The site on this bacterial FlgO domain-containing protein poses a mixed chemical problem. One part offers nonpolar helix surface beside a loop bearing a phenylalanine, while another is rich in arginines and acidic residues. A binder has to cover the greasy part without burying charges or polar groups that have no partner.

Target sequence: MTKQPLLSKKDCLCALAVLMLASGCSPEALNTAAYGIFPQEQTNFKEQNYAAADYLIQQARTFIGRGDLLIAKPLSDTNQPSMSSTISKMIPEQIGIRLSQLGYRMDLSGVATGPDINYLKPSITREEKPDFVLSGTYLRRRIEMDVSLRIVDIKAGRVVASYDYILPLNRETAELSKPQPKIVRMDNE

Starting design, an 88-residue minibinder with two helices: GLAEELSRLLLDYAEYREEMAAKKKQLEKMEQEIAERRRKGGGGDLDEALERQFAANNVYYQTRKNAPRLFQREFLRIAREMLEAAAA

Backbone model:
């Protein structure tokens, strides 16, 4: 709390708001001012994926034992399953980061898109086999993208959680979902 | 008057922003406690703790989505009344 400004931040905000009102007599100008002062907040891409992770784990948690390992795999593009994209990795990466934050053991090596993911990754040897897989598909539409996610018990061959949601197809998600040829490496089998 | 109402609205918005930031930090603390409890074997009522955390997250994000509309609506009411008073 500032004790002695020449003019308080509150006084400045009030004076600015009055000036905006006096200068903007039209209904459109008033609406623009209102939206500028009190911007509508939307759930962003990461927050939607964290919510998806929460829905998935509410279903799957009774099947996942202490010490079980989950692996995240890139999503498949429903229309172009032979292609890849940045978003095909980013979605399961963000879901896996959320599950790691909730104390689940995640192998995110197949979907890592940045350097910070390693601080959340549990110690995993190449010999440890996963018990569950997080995977799914996505479908680009005109203004939105359908995402379908599942967690599968590998040994049982059983889906233990599923969740579908819709992402807006805006400039960011359209760029992230651009199809790219898959890169096949001999040691990626 | 109306100028005092507008000042109060802007103050209330600043307080709302601080309250939401504090709630976000509390939610992050709940997440850390849940993760620690699961690593220690999930003792107690872990399933209920997860349900509580999920519900609190949903309330937080719904409030963050909806509250700006209420501030916008009140701002527009005050602004219209100020313009009408000036025209009279």
């Amino acid at each position: 709390m500032t004790k002695q400004p020449l003019l308080s931040k509150k006084d400045c905000l009030c004076a600015l708001a009055v000036l905006m009102l006096a200068s903007g007599c039209s209904p459109e100008a008033l609406n623009t001012a209102a939206y500028g002062i009190f911007p509508q907040e939307q759930t962003n891409f990461k927050e939607q994926n964290y919510a998806a992770a929460d829905y998935l784990i509410q279903q799957a948690r009774t099947f996942i034992g202490r010490g079980d390992l989950l692996i995240a795999k890139p999503l498949s593009d429903t229309n172009q399953p032979s292609m890849s994209s940045t978003i095909s990795k980013m979605i399961p990466e963000q879901i896996g980061i959320r599950l790691s934050q909730l104390g689940y053991r995640m192998d995110l090596s197949g979907v890592a898109t940045g350097p910070d993911i390693n601080y959340l990754k549990p110690s995993i040897t190449r010999e440890e086999k996963p018990d569950f897989v997080l995977s799914g598909t996505y479908l680009r539409r005109r203004i939105e993208m359908d995402v379908s996610l599942r967690i599968v018990d590998i040994k049982a061959g059983r889906v233990v959680a599923s969740y579908d949601y819709i992402l807006p197809l805006n400039r960011e998600t359209a760029e992230l979902s651009k199809p790219q040829p898959k890169i096949v490496r001999m040691d990626n089998e | 008057g109306l100028a005092e109402e507008l000042s109060r609205l802007l103050l209330d918005y600043a307080e709302y922003r601080e309250e939401m930031a504090a709630k976000k930090k509390q939610l992050e603390k709940m997440e850390q406690e849940i993760a620690e409890r699961r690593r220690k074997g999930g003792g107690g009522d872990l399933d209920e703790a997860l349900e509580r955390q999920f519900a609190a997250n949903n309330v937080y994000y719904q409030t963050r989505k909806n509250a700006p509309r209420l501030f916008q609506r009140e701002f527009l009411r005050i602004a219209r009344e100020m313009l009408e008073a000036a025209a009279a």

Every structure and binding effect described here is computed, and none has been measured.

At the start, the binder's Leu9, Leu10, Tyr13, Phe71, Gln72 and Phe75 gather around target Phe38. Salt bridges join binder Glu31 to target Arg98, binder Asp47 and Glu51 to target Arg61, and binder Arg64 to target Glu41 and Glu47. All mutations are in the binder, and each mutant is compared with the baseline, the best design so far.

## Mutant 1

Tyr13 to Leu with Leu83 to Ala is predicted to weaken binding severely. In the baseline, Tyr13 lies against target Phe38, and Leu83 against target Cys25 and Leu30. The mutant cannot be placed reliably on the target. Shrinking two nonpolar contacts at once is a plausible cause, but their contributions cannot be separated.

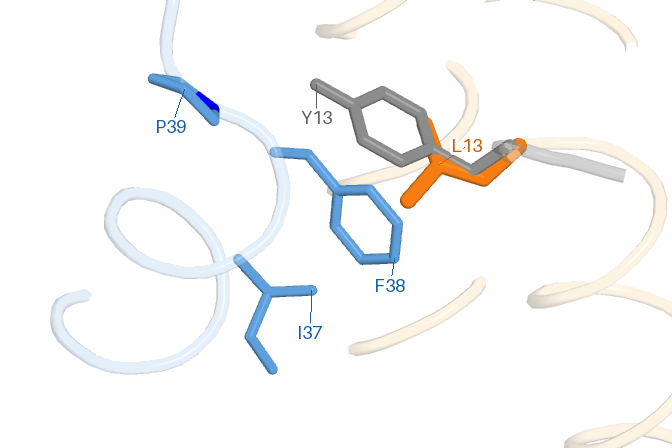
Tyr13 to Leu, overlaid on the baseline pose near target Ile37, Phe38 and Pro39, with the old side chain gray, the new one orange and target residues blue. Only one of the repeated predictions is pictured each time, with dashes for its possible hydrogen bonds; the text goes by what most predictions agree on, which may be fewer bonds.

## Mutant 2

Leu11 to Ala with Ala79 to Phe is expected to reduce affinity. Position 11 has no consistent target contact in either form. Ala79 only grazes target Leu30, whereas the phenylalanine rests against target Ala17, Met20 and Leu30, and the binder shifts. The added contact may come at the expense of the overall fit.

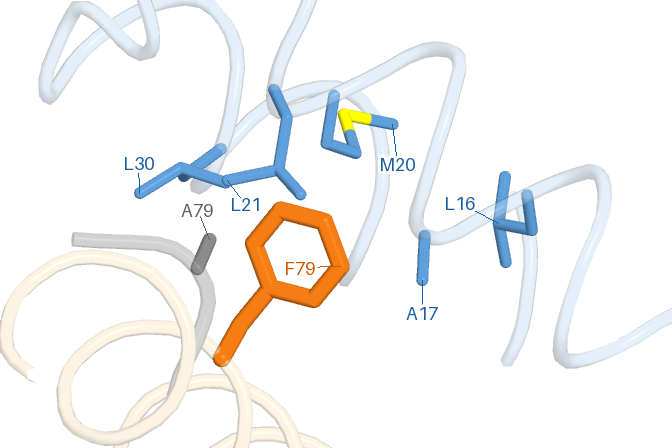
Ala79 to Phe, with target Leu16, Ala17, Met20, Leu21 and Leu30.

## Mutant 3

Pairing Tyr13 to Val with Arg38 to Leu is predicted to be very damaging, and no dependable binding geometry emerges. Baseline Arg38 contacts target Tyr104 and hydrogen-bonds to the backbone of target Ile64 and Gly65, bonds that a leucine side chain cannot make. Both mutants lacking Tyr13 fare badly, which suggests that its ring matters beside target Phe38, though neither tests this alone.

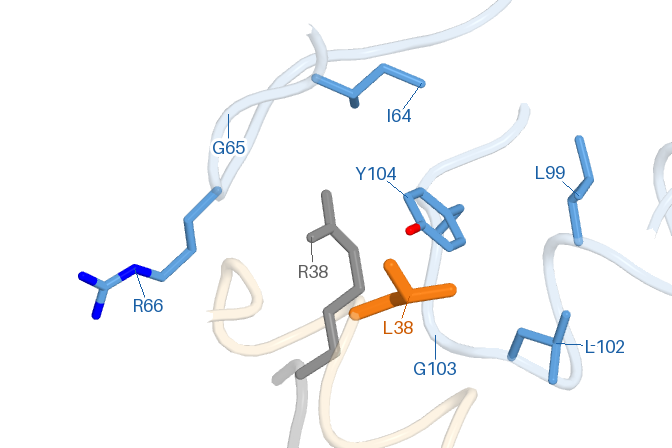
Arg38 to Leu, overlaid on the baseline pose near target Ile64, Gly65 and Tyr104.

## Mutant 4

Leu50 to Val plus Ala79 to Val is predicted to impair binding. Position 50 trades marginal contact with target Arg61 and Tyr104 for marginal contact with target Leu102, while Val79 meets target Leu19 and Leu30. The binder moves, bringing its Phe54 onto target Leu102 and taking its Ala35 off. Binder Glu31 also stops packing against target Arg98, and binder Arg38 loses its bond to target Gly65. These losses may outweigh the gains.

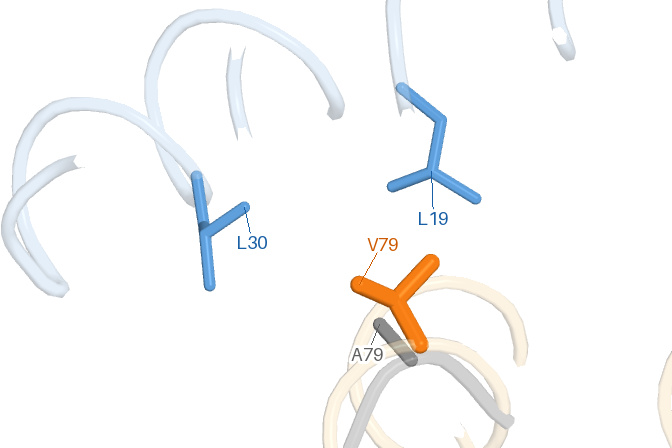
Ala79 to Val beside target Leu19 and Leu30, with the old binder overlaid on the new pose.

## Mutant 5

Leu11 to Gln and Met82 to Arg are predicted to be tolerated, leaving binding about the same. Neither original residue engages the target consistently. Gln11 just brushes target Leu6 and Leu7, and Arg82 finds no stable partner, so polar side chains probably cost little here. The starting design remains the baseline.

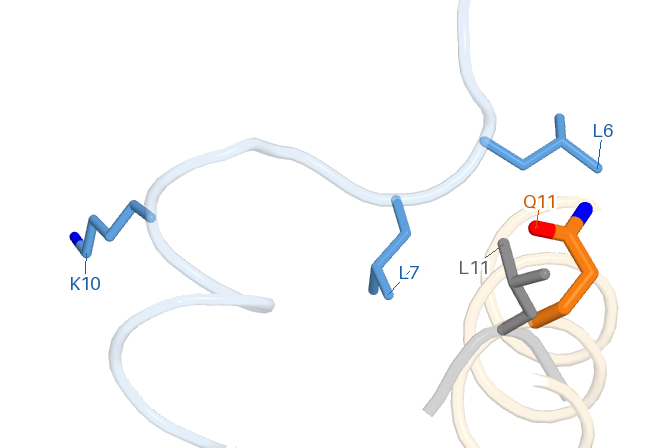
Leu11 to Gln, with target Leu6, Leu7 and Lys10.

## Mutant 6

Changing Asp47 to Phe and Lys65 to Thr is expected to reduce affinity, and the binder's placement becomes uncertain. Phenylalanine cannot reproduce the salt bridge from Asp47 to target Arg61, which may explain the loss. Lys65 bonds to target Gln40 through its own backbone, which threonine could do in principle, although beta-branched residues suit helices less well.

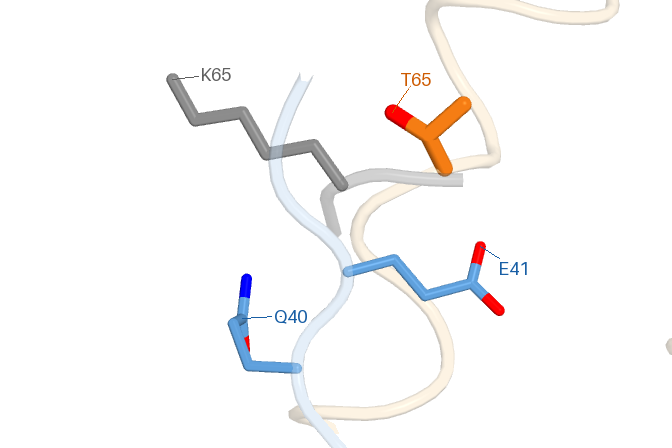
Lys65 to Thr, overlaid on the baseline pose near target Gln40 and Glu41.

## Mutant 7

Leu6 to Met with Arg38 to Asp is predicted to weaken binding, again without a trustworthy model of the complex. Leu6 has no regular target contact, so suspicion falls on position 38. Aspartate cannot donate arginine's hydrogen bonds to the backbone of target Ile64 and Gly65, and its negative charge may sit poorly near their carbonyls.

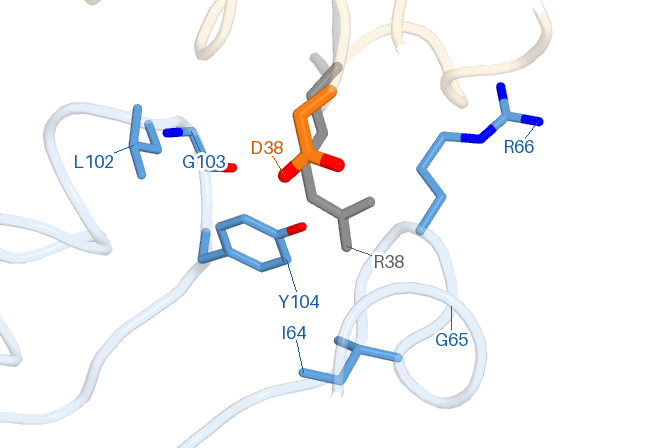
Arg38 to Asp, overlaid on the baseline pose near target Ile64, Gly65, Arg66 and Tyr104.

## Mutant 8

Lys40 to Tyr with Glu51 to Thr is expected to enhance affinity greatly. Lys40 only skims target Arg66, whereas Tyr40 hydrogen-bonds to it through the binder backbone, as binder Arg38 now does too. At position 51, a hydrogen bond replaces the salt bridge to target Arg61. Removing a positive charge near one target arginine and shortening the partner of another may let this end sit more snugly. The credit belongs to the pair, and both mutations enter the baseline.

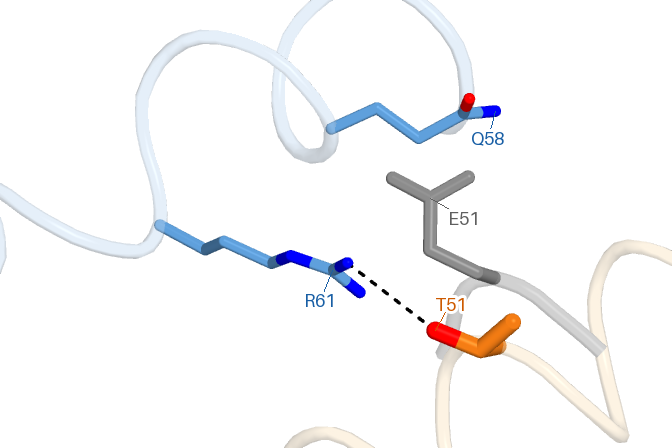
Glu51 to Thr, with target Gln58 and Arg61.

## Mutant 9

Ala79 to Met plus Leu83 to Gln is predicted to leave binding essentially unchanged. Met79 extends alanine's faint contact into packing with target Val18, Ala22 and Leu30. Gln83 gives up leucine's contact with target Leu30 and hydrogen-bonds to the backbone of target Ala22 and Cys25. Gains elsewhere include a salt bridge from binder Asp47 to target Arg61. The contacts do not explain the lack of benefit, and the baseline stands.

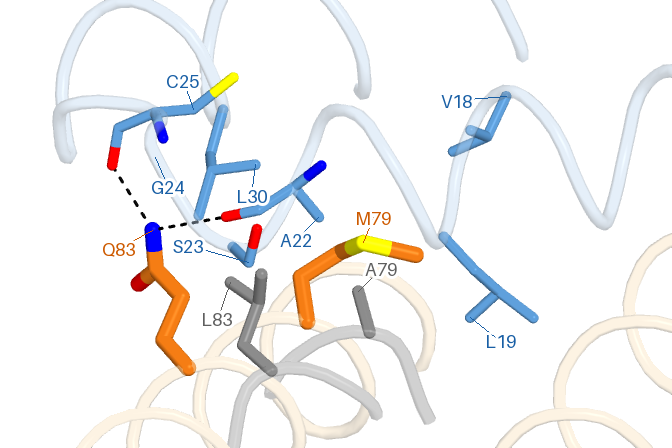
Leu83 to Gln and Ala79 to Met, with target Val18, Ala22, Cys25 and Leu30.

## Mutant 10

Arg38 to Val plus Leu83 to Gln is predicted to strengthen binding. Val38 keeps the contact with target Gly103 but loses arginine's hydrogen bonds and its contact with target Tyr104. Gln83 exchanges packing against target Leu30 for a bond to the backbone of target Cys25.

Elsewhere, binder Asp47 gains a salt bridge to target Arg66, binder Gln53 bonds to target Arg98, and binder Phe54 reaches target Leu102. Binder Ala35 and Arg39 lose their respective contacts with target Leu102 and Ser100. Since Gln83 brings no gain alongside Met79, a small neutral residue at 38 may be what allows this rearrangement, though valine is not tested alone. Both mutations are carried forward.

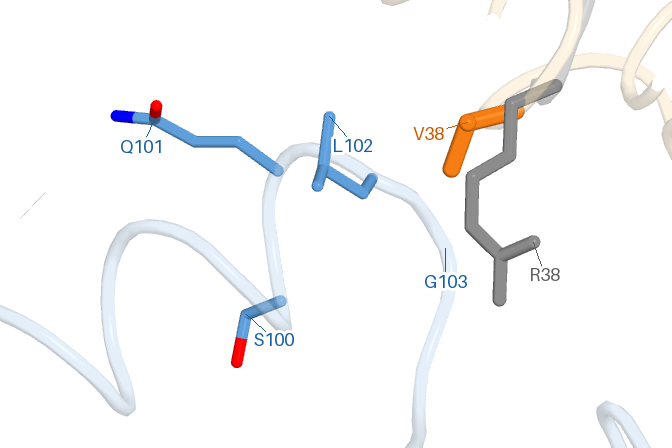
Arg38 to Val near target Ser100, Gln101, Leu102 and Gly103, with the old binder overlaid on the new pose.

## Mutant 11

Together, Gly43 to Asp and Leu76 to Ile are predicted to impair binding sharply. Position 43, in the loop between the binder's helices, has no lasting target contact before or after. Position 76 keeps target Ala34 and swaps target Leu30 for Asn31. So modest a change in contacts does not account for so large a loss.

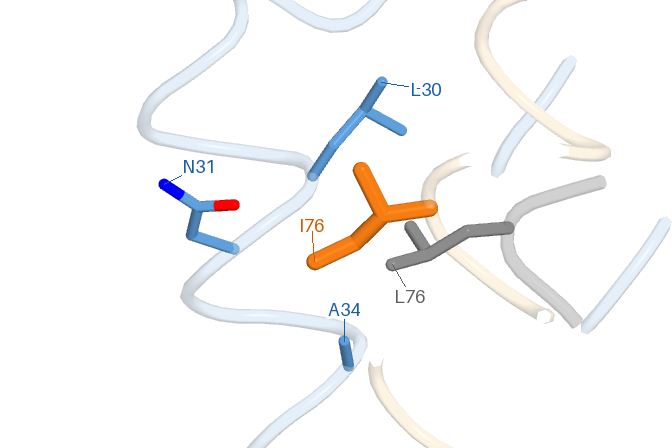
Leu76 to Ile, with target Leu30, Asn31 and Ala34.

## Mutant 12

Leu9 to Asn with Tyr61 to Lys is predicted to be damaging. Asn9 retains little of leucine's contact with target Phe38. Tyr61 lies against target Glu47, but Lys61 hardly reaches that residue or target Ala51 and forms no salt bridge despite its charge. Binder Pro68 and Phe75 lose contact with target Gln40 and Ala33, respectively, and binder Gln72 loses its bond to the target Phe38 backbone. Looser packing is the likely cost.

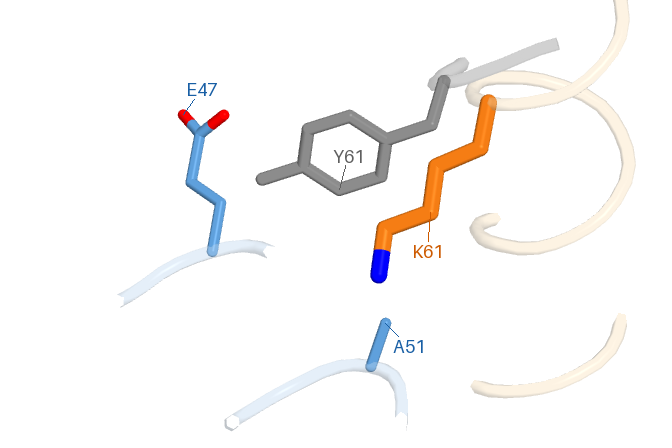
Tyr61 to Lys, with target Glu47 and Ala51.

## Mutant 13

Ala14 to Pro with Gln26 to Glu is expected to reduce affinity greatly. Neither position holds a target contact in either form, and binder Lys24 even gains a salt bridge to target Glu47. The cause is probably internal: proline lacks the amide hydrogen that a helix needs, and here it lands right beside binder Tyr13.

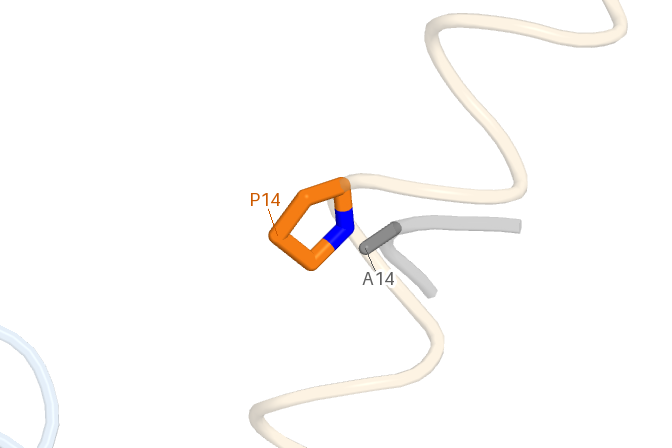
Ala14 to Pro, with the old binder overlaid on the new pose and no target residue near enough to draw.

## Mutant 14

Gly42 to Ala with Leu76 to Ile is predicted to be tolerated, with no real change in binding, so the baseline is kept. Loop position 42 has no steady partner either way, and Ile76 again meets target Asn31 and Ala34 instead of Leu30 and Ala34. The same isoleucine appears in mutant 11, which points to Gly43 to Asp as the source of that loss.

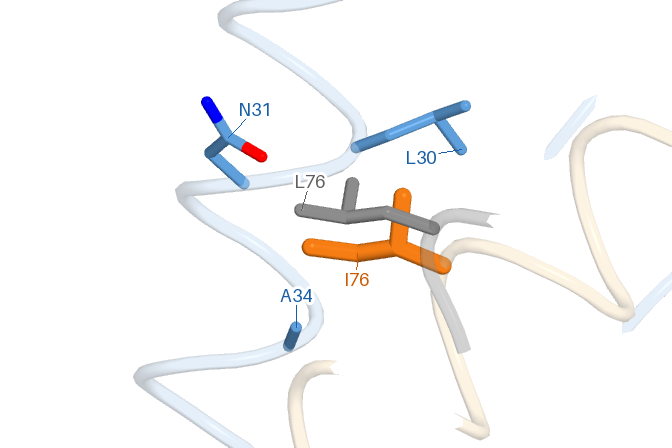
Leu76 to Ile beside target Leu30, Asn31 and Ala34.

## Mutant 15

Ser7 to Ala with Gly43 to Asp is predicted to weaken binding severely. Position 7 loses a glancing contact with target Cys14, and position 43 still has no stable partner. The binder shifts, breaking the contacts of its Val38, Asp47 and Thr51 with target Gly103, Arg66 and Arg61, respectively. Both Asp43 mutants fare badly, so the loop may need glycine's backbone freedom or may not accept a charge there.

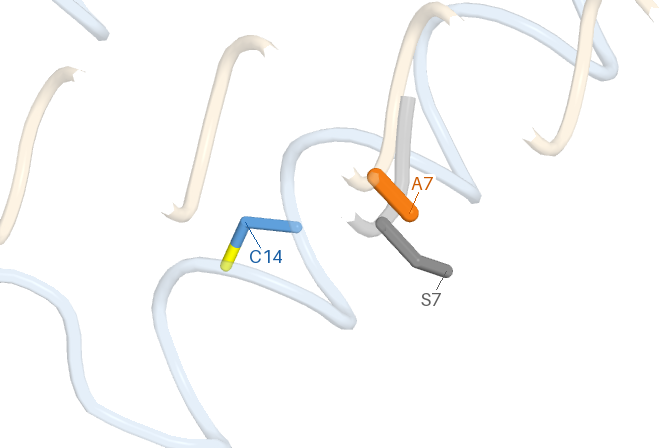
Ser7 to Ala, with target Cys14.

## What the predictions favor

The best design is mutant 10, which carries Arg38 to Val, Lys40 to Tyr, Glu51 to Thr and Leu83 to Gln. Its interface is modelled with confidence, and it is predicted to bind far better than the start.

Final sequence: GLAEELSRLLLDYAEYREEMAAKKKQLEKMEQEIAERVRYGGGGDLDEALTRQFAANNVYYQTRKNAPRLFQREFLRIAREMQEAAAA

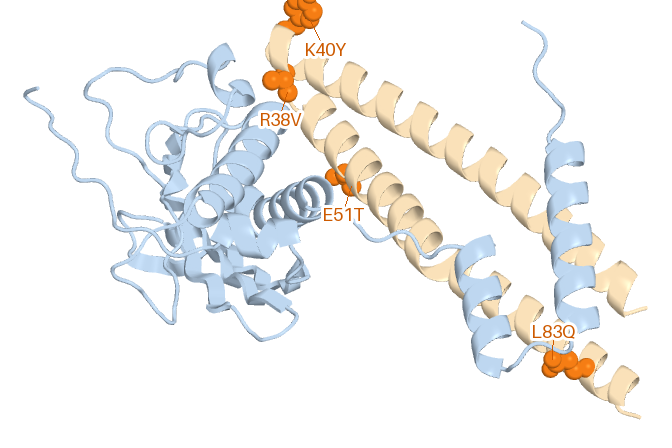
The final complex, with the target pale blue, the binder pale orange and side chains that differ from the start as orange spheres.

The predictions favor a nonpolar, aromatic cradle for target Phe38, built from binder Leu9, Leu10, Tyr13, Phe71 and Phe75, with Gln72 bonding to the target backbone. Binder Phe54 and Tyr61 add broad packing surfaces, and position 76 accepts leucine or isoleucine.

The polar surface calls for matched partners: binder Glu31 and Gln53 for target Arg98, binder Asp47 for target Arg66, binder Thr51 for target Arg61, and binder Arg64 for target Glu41 and Glu47. Several of these are never mutated, so their value is inferred from contacts. The predicted gains come from uncharged binder residues introduced in pairs, Tyr40 with Thr51 and Val38 with Gln83.

In the binder, the predictions argue against trimming the cradle, putting proline in the first helix, or placing aspartate at position 38 or 43. Enlarging Ala79 adds contacts, but no mutant that does so is predicted to bind better.